# Designing a minibinder for a Holdemania amidohydrolase family protein

The target is a nicotinamide-nucleotide amidohydrolase family protein from Holdemania, or possibly one domain of it: MKANSMAELAELIRQKQWTLCSCESCTGGLFSSRLTEVPGVSAFFKGGVVTYWTEVKTNVVHVDPAIIEAEGVVSEATAKAMAEQCAELMHCDMAVAFTGNAGPDVMENKPAGMICTAIHVPGQTWTFTDLLNGTRQEVREQIVERVTERSLTILRQIW

The starting design is a 65-residue minibinder: SASERRVTVTRDGVTFSYTADELEALYEEFQREGGADSPAARRRRRDPDTIDPRDIPLLLLLLRQ

Co-folded model of the target and the binder:
Amino acid sequence: MKANSMAELAELIRQKQWTLCSCESCTGGLFSSRLTEVPGVSAFFKGGVVTYWTEVKTNVVHVDPAIIEAEGVVSEATAKAMAEQCAELMHCDMAVAFTGNAGPDVMENKPAGMICTAIHVPGQTWTFTDLLNGTRQEVREQIVERVTERSLTILRQIW
Amino acid sequence: SASERRVTVTRDGVTFSYTADELEALYEEFQREGGADSPAARRRRRDPDTIDPRDIPLLLLLLRQ
């Protein structure tokens, strides 16, 4: 079996004995789908919430509506809140979040391919903005790969 | 433009956001002061509003990904 970044990520989280959850908007569950291709992730992956509508972000995950009013749903502030609130909701150590314009349609006058993401661990949250090129599906796949690689980089440094 | 890529981390309610150029300048300053274990770096770690110089290589790696 070829090693890939998702399999490496799963092994690191398992070794740390952390739990992981996800909060996905534009990716529609693709991060969770790719992670669950790795055998044995049920040992640490509690699950995820697909917050496709704004009201699911506020009412289910408890993102503060003031953040969305001030920054929009396509923002690092919203991605941060999605990750931190999802980790709290599910009692997970780690959370990843995705929100943005996969395209071709856009919202908030922000460009197609603009994706905001967050990686939350205890005491720290990293956020990123990426402007990705390609089809809707290519953008979604690229951002999942980037968050996976960034998670690996962060975990290797803090552990 | 404002297209310069930044890495942003929030730690204990404090947000740090840097470009690669800012991080490289900070890292050179820390190296001149004797590295991450220098008196100046230890003072910076005690200031909650100042980046821990030990995190700079991580932030640079994240910016390149």

The site spans a target strand, Gln124 to Asp130, and a helix bearing Arg150, Thr153, Ile154 and Gln157. The binder's first strand pairs with the target strand, backbone to backbone, while its third helix lies against target Trp126, Phe128 and that helix. All structures and outcomes here come from computation, not measurement.

## 1. p.Val7Ile

Does p.Val7Ile damage the interface?

Prediction: No, it likely benefits binding.

In the binder's first strand, Val7 only grazes target Trp126 and Phe128. Isoleucine keeps the branching that suits a strand, and its extra carbon lets it pack against Phe128. This probably outweighs binder Leu58 losing contact with Trp126. The variant becomes the running best.

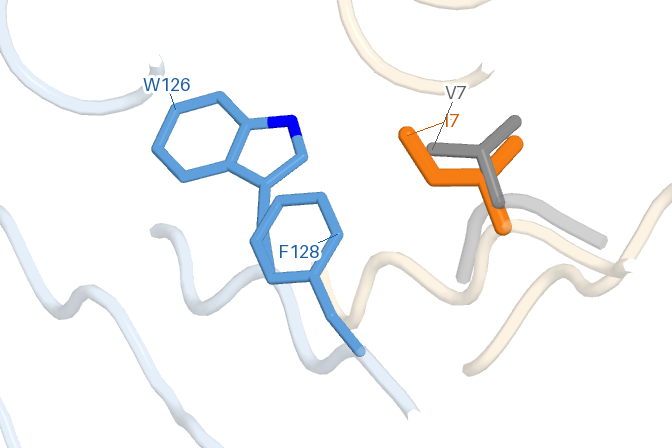
Binder p.Val7Ile beside target Trp126 and Phe128, with the old side chain gray, the new one orange and target residues blue. Dashes in these pictures mark polar contacts in a single prediction; only those that persist from model to model count as bonds in the text.

## 2. p.Ala2Leu, p.Arg11Asn and p.Leu61Glu

Does the variant with p.Ala2Leu, p.Arg11Asn and p.Leu61Glu bind more tightly than the running best?

Prediction: Yes, it is expected to bind more tightly.

Binder loop position 2 has no lasting target contact either way. Strand residue Asn11 keeps arginine's packing and hydrogen bond with target Gln124, and helix residue Glu61 rests on target Thr153 as leucine does. Binder Gln65 gains packing on target Arg150. No single replacement can be credited, and all three are carried forward.

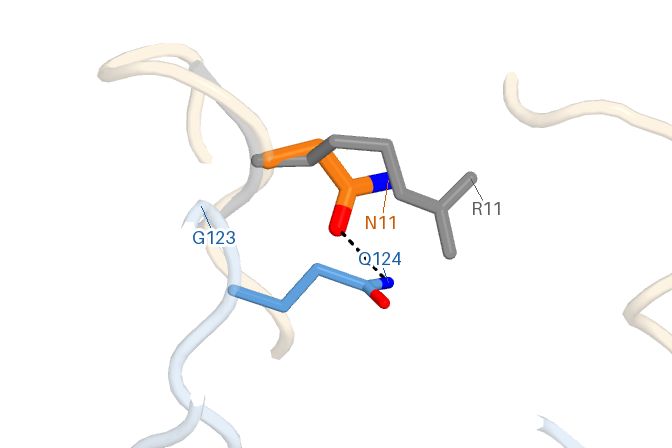
Binder p.Arg11Asn beside target Gly123 and Gln124.

## 3. p.Leu58Asn, p.Leu59Met and p.Leu62Ile

Would leaving out the variant with p.Leu58Asn, p.Leu59Met and p.Leu62Ile mean missing a better binder?

Prediction: No, modelled binding declines sharply.

All three sit in the binder's third helix. Polar Asn58 loses leucine's contact with target Ile154, Met59 leans more fully on target Trp126, and Ile62 adds Trp126 to its neighbours. Binder Gln65 loses its packing and backbone hydrogen bond with target Arg150. Disturbed hydrophobic packing is plausible, but the replacements' effects cannot be separated. The running best stays.

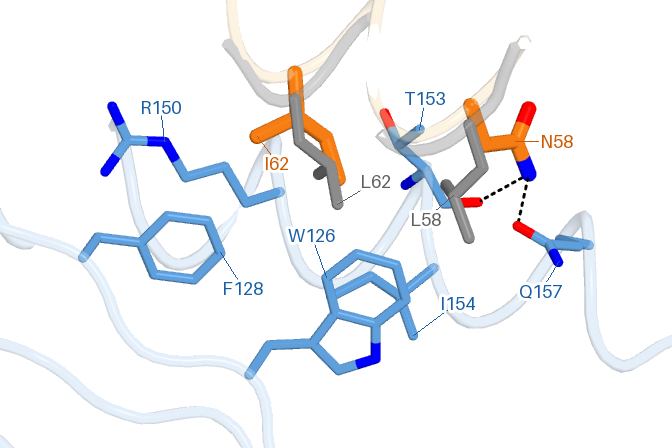
Binder p.Leu62Ile and p.Leu58Asn among target Trp126, Phe128, Arg150, Thr153, Ile154 and Gln157.

## 4. p.Arg54Gln

Is the p.Arg54Gln variant a poorer binder than the running best?

Prediction: No, it is computed to be about equivalent.

From the binder's third helix, Arg54 just brushes target Gln157, and glutamine makes no stable contact. So marginal an interaction apparently costs little to lose. Arg54 stays.

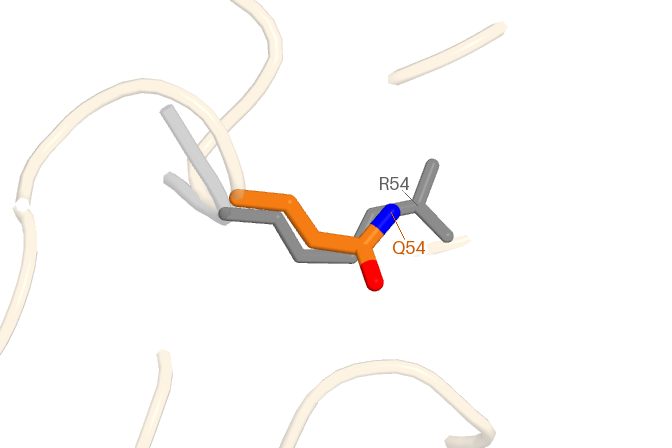
Binder p.Arg54Gln, with no target residue close enough to draw.

## 5. p.Leu62Val

Is binding preserved in the p.Leu62Val variant?

Prediction: No, expected binding is greatly reduced.

Binder Leu62 nestles among target Phe128, Arg150, Thr153 and Ile154. Valine picks up Trp126 but loses Ile154, as does binder Leu58, and the hydrogen bonds from binder Asn11 to Gln124 and Gln65 to Arg150 disappear. Like isoleucine, valine branches next to the backbone, which may suit this helix and pocket poorly. Leu62 stays.

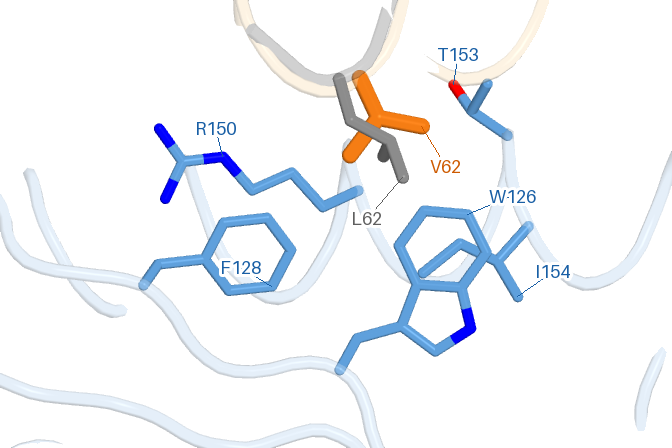
Binder p.Leu62Val among target Trp126, Phe128, Arg150, Thr153 and Ile154.

## 6. p.Arg5Val, p.Thr8Tyr and p.Leu58Met

Together, do p.Arg5Val, p.Thr8Tyr and p.Leu58Met favour binding or disfavour it?

Prediction: They likely disfavour it.

In the binder's opening loop, Val5 gives up a salt bridge with target Asp130, though also a like-charge approach to Arg150. Tyr8 preserves the strand pairing with target Thr127 and adds packing on Glu76, while Met58 adds target Trp126. Binder Gln65 loses its hydrogen bond to Arg150. Either lost polar interaction could matter, but the cause is unresolved. None is kept.

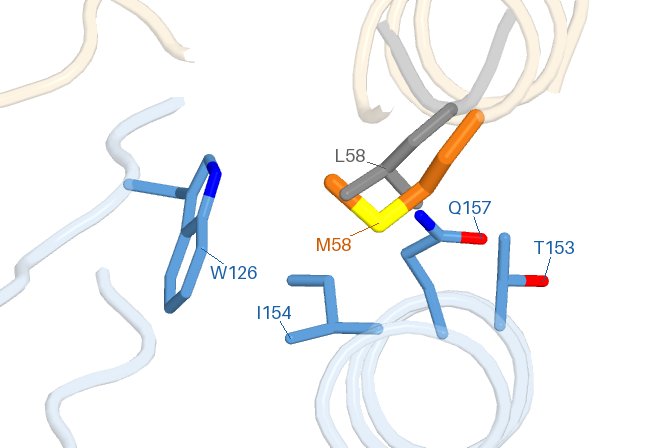
Binder p.Leu58Met among target Trp126, Thr153, Ile154 and Gln157.

## 7. p.Leu58Phe

Does p.Leu58Phe harm the interface?

Prediction: Yes, binding likely suffers.

Binder Phe58 retains leucine's contacts with target Thr153, Ile154 and Gln157 and reaches Trp126 too. However, the hydrogen bonds from binder Asn11 to Gln124 and Gln65 to Arg150 are lost. The ring may shift the binder's seating, suggesting that shape matters more here than added contact. Leu58 stays.

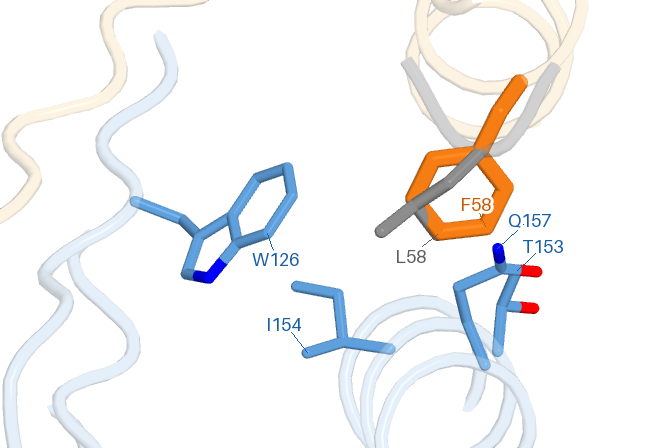
Binder p.Leu58Phe among target Trp126, Thr153, Ile154 and Gln157.

## 8. p.Asp55Glu

Does the p.Asp55Glu variant bind more tightly than the running best?

Prediction: Yes, modelled binding is tighter.

Asp55, in the binder's third helix, makes no lasting target contact. Glutamate carries the same charge one carbon farther out, apparently enough to hydrogen-bond with target Gln124. Binder Leu62 also gains packing on target Trp126. This variant becomes the running best.

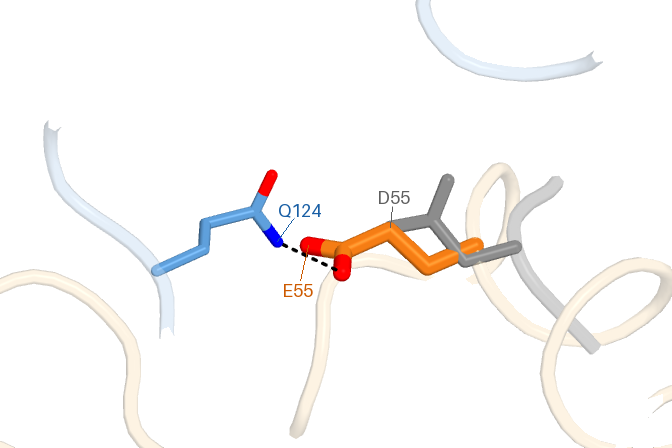
Binder p.Asp55Glu beside target Gln124.

## 9. p.Glu4Asp

Would dropping p.Glu4Asp from the panel mean missing a better binder?

Prediction: No, it is expected to bind about the same.

Neither acid holds a target contact from the binder's opening loop, so length probably matters little here. Glu4 stays.

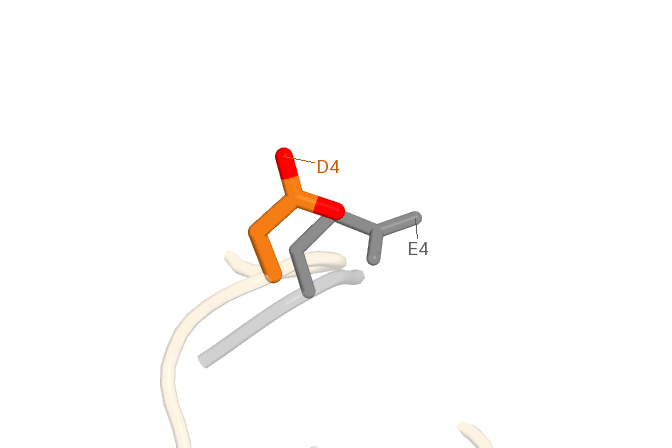
Binder p.Glu4Asp, with no target residue near enough to show.

## 10. p.Glu4Asp, p.Asn11Arg and p.Ala36Pro

Is the variant with p.Glu4Asp, p.Asn11Arg and p.Ala36Pro a poorer binder than the running best?

Prediction: Yes, it is computed to be poorer.

Binder loop positions 4 and 36 stay clear of the target. Arg11 keeps asparagine's hydrogen bond to target Gln124, but binder Glu55 loses its own, and Leu62 leaves target Trp126. Arginine may displace Glu55, though proline could also alter the fold. The running best stays.

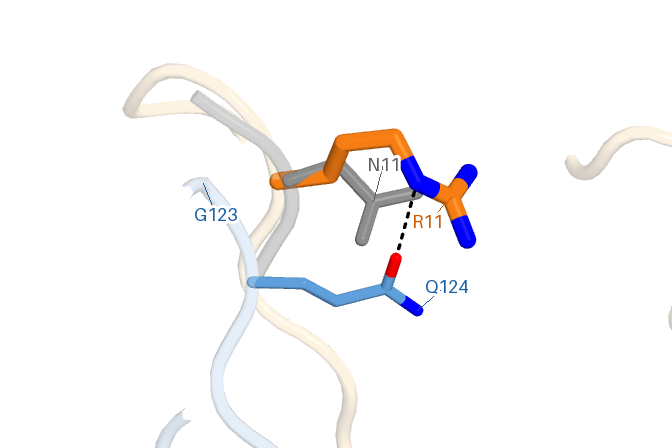
Binder p.Asn11Arg beside target Gly123 and Gln124.

## 11. p.Glu4Asp, p.Asn11Arg and p.Ala20Phe

Is binding preserved with p.Glu4Asp, p.Asn11Arg and p.Ala20Phe?

Prediction: No, modelled binding falls steeply.

Binder Asp4 now touches target Leu131, but neither Arg11 nor Glu55 hydrogen-bonds to target Gln124, and binder Leu58 slips off Thr153 and Ile154. Phe20, in the binder's first helix, is out of contact like the alanine it replaces, yet its bulk might distort the fold. Its share cannot be separated from arginine's. None is kept.

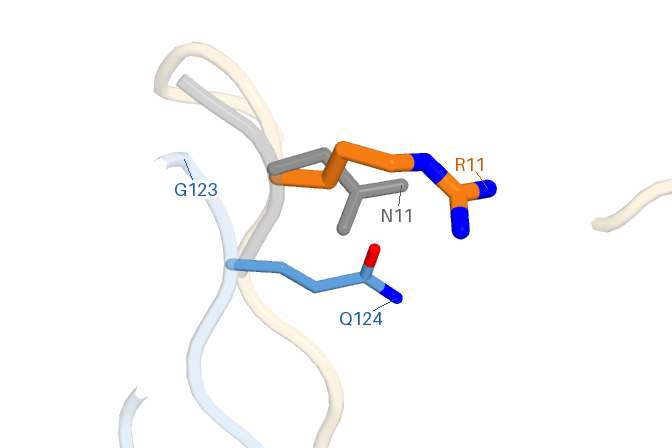
Binder p.Asn11Arg next to target Gly123 and Gln124.

## 12. p.Leu62Arg

Does p.Leu62Arg favour binding or disfavour it?

Prediction: It likely disfavours it strongly.

Binder Leu62 is enclosed by target Trp126, Phe128, Arg150, Thr153 and Ile154. The arginine variant cannot be placed reliably on the target, so its contacts are unknown. Burying a positive charge in a largely hydrophobic pocket beside Arg150 would presumably be costly. Leu62 stays.

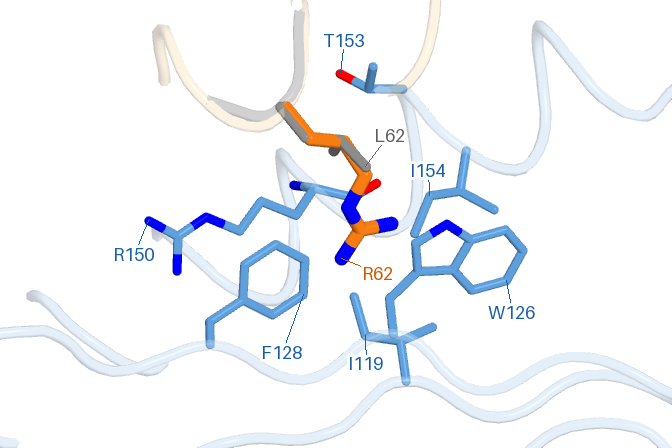
Binder p.Leu62Arg laid onto the earlier design's pose, among target Ile119, Trp126, Phe128, Arg150, Thr153 and Ile154.

## 13. p.Thr15Ser

Does p.Thr15Ser damage the interface?

Prediction: No, binding likely holds.

In the binder's second strand, neither threonine nor serine engages the target, so the missing methyl group seems unimportant. Thr15 stays.

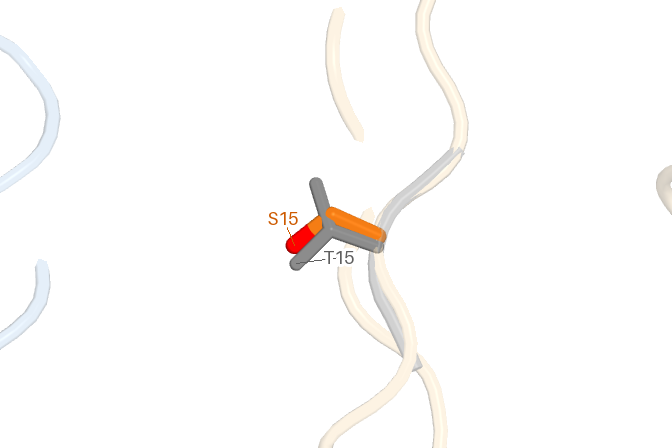
Binder p.Thr15Ser, with no target residue close enough to draw.

## 14. p.Arg43Glu

Does the p.Arg43Glu variant bind more tightly than the running best?

Prediction: No, computed binding is essentially unchanged.

This reverses a charge in the binder's second helix, but neither side chain has a steady partner on the target, which probably explains the tolerance. Arg43 stays.

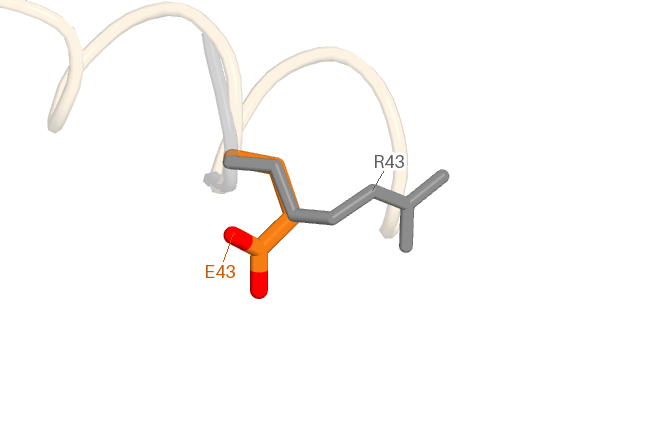
Binder p.Arg43Glu, with no target residue near enough to show.

## 15. p.Asn11Tyr

Would omitting p.Asn11Tyr mean missing a better binder?

Prediction: No, expected binding declines.

Binder Tyr11 still packs against target Gln124 but lacks asparagine's hydrogen bond, and binder Glu55 loses its bond too. Both Arg11 variants also lose the Glu55 bond, suggesting that large side chains here crowd that interaction. Asn11 stays.

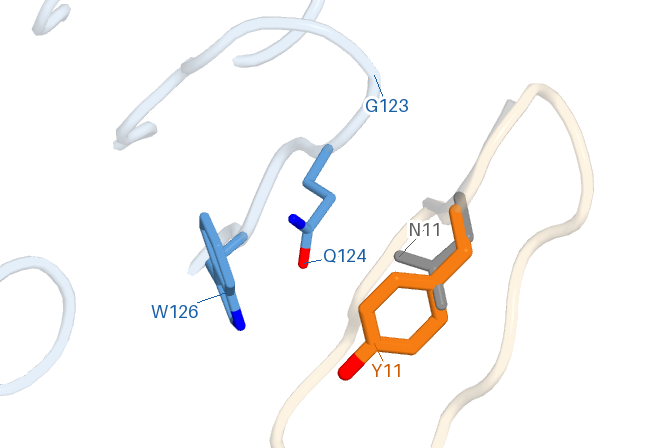
Binder p.Asn11Tyr beside target Gly123, Gln124 and Trp126.

## 16. p.Phe30Val

Is the p.Phe30Val variant a poorer binder than the running best?

Prediction: No, it is modelled as roughly equivalent.

Neither residue makes a lasting target contact from the binder's first helix, so losing the ring appears to leave the interface alone. Phe30 stays.

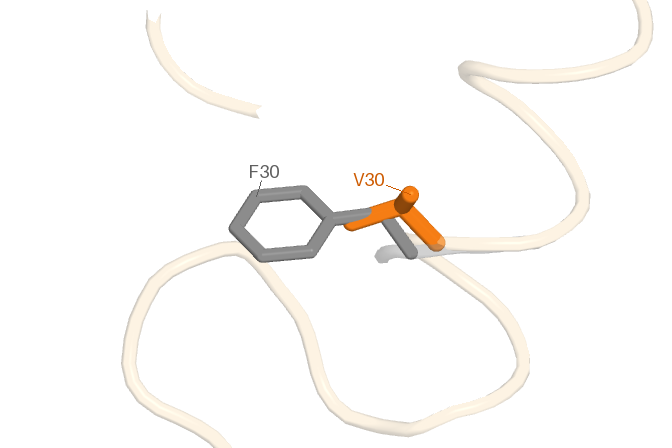
Binder p.Phe30Val, with no target residue close enough to draw.

## The overall best

Variant 8 is the overall best, carrying p.Ala2Leu, p.Val7Ile, p.Arg11Asn, p.Asp55Glu and p.Leu61Glu. It is predicted to bind far better than the starting design, with a confidently modelled interface.

Its sequence is: SLSERRITVTNDGVTFSYTADELEALYEEFQREGGADSPAARRRRRDPDTIDPREIPLLLELLRQ

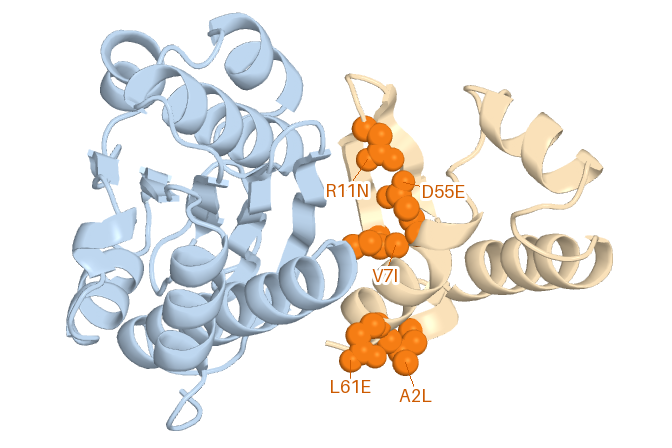
The whole final complex, with the target pale blue, the binder pale orange and side chains that differ from the start as orange spheres.

## What this target wants

The predictions favour a binder whose residues 8, 10 and 12 pair through the backbone with target Thr127, Thr125 and Gly123, while hydrophobic Ile7 and Val9 cover target Phe128 and Trp126. On the binder's helix, they favour leucine at 58, against target Trp126, Thr153, Ile154 and Gln157, and especially at 62, in the neighbouring pocket with Phe128 and Arg150. At the edge, target Gln124 is best served by a compact polar Asn11 together with a glutamate at 55, long enough to reach it.

The predictions argue against valine or arginine at binder position 62, phenylalanine at 58 and bulky side chains at 11. Single replacements at binder positions 4, 15, 30, 43 and 54, with little or no target contact, leave predicted binding about the same.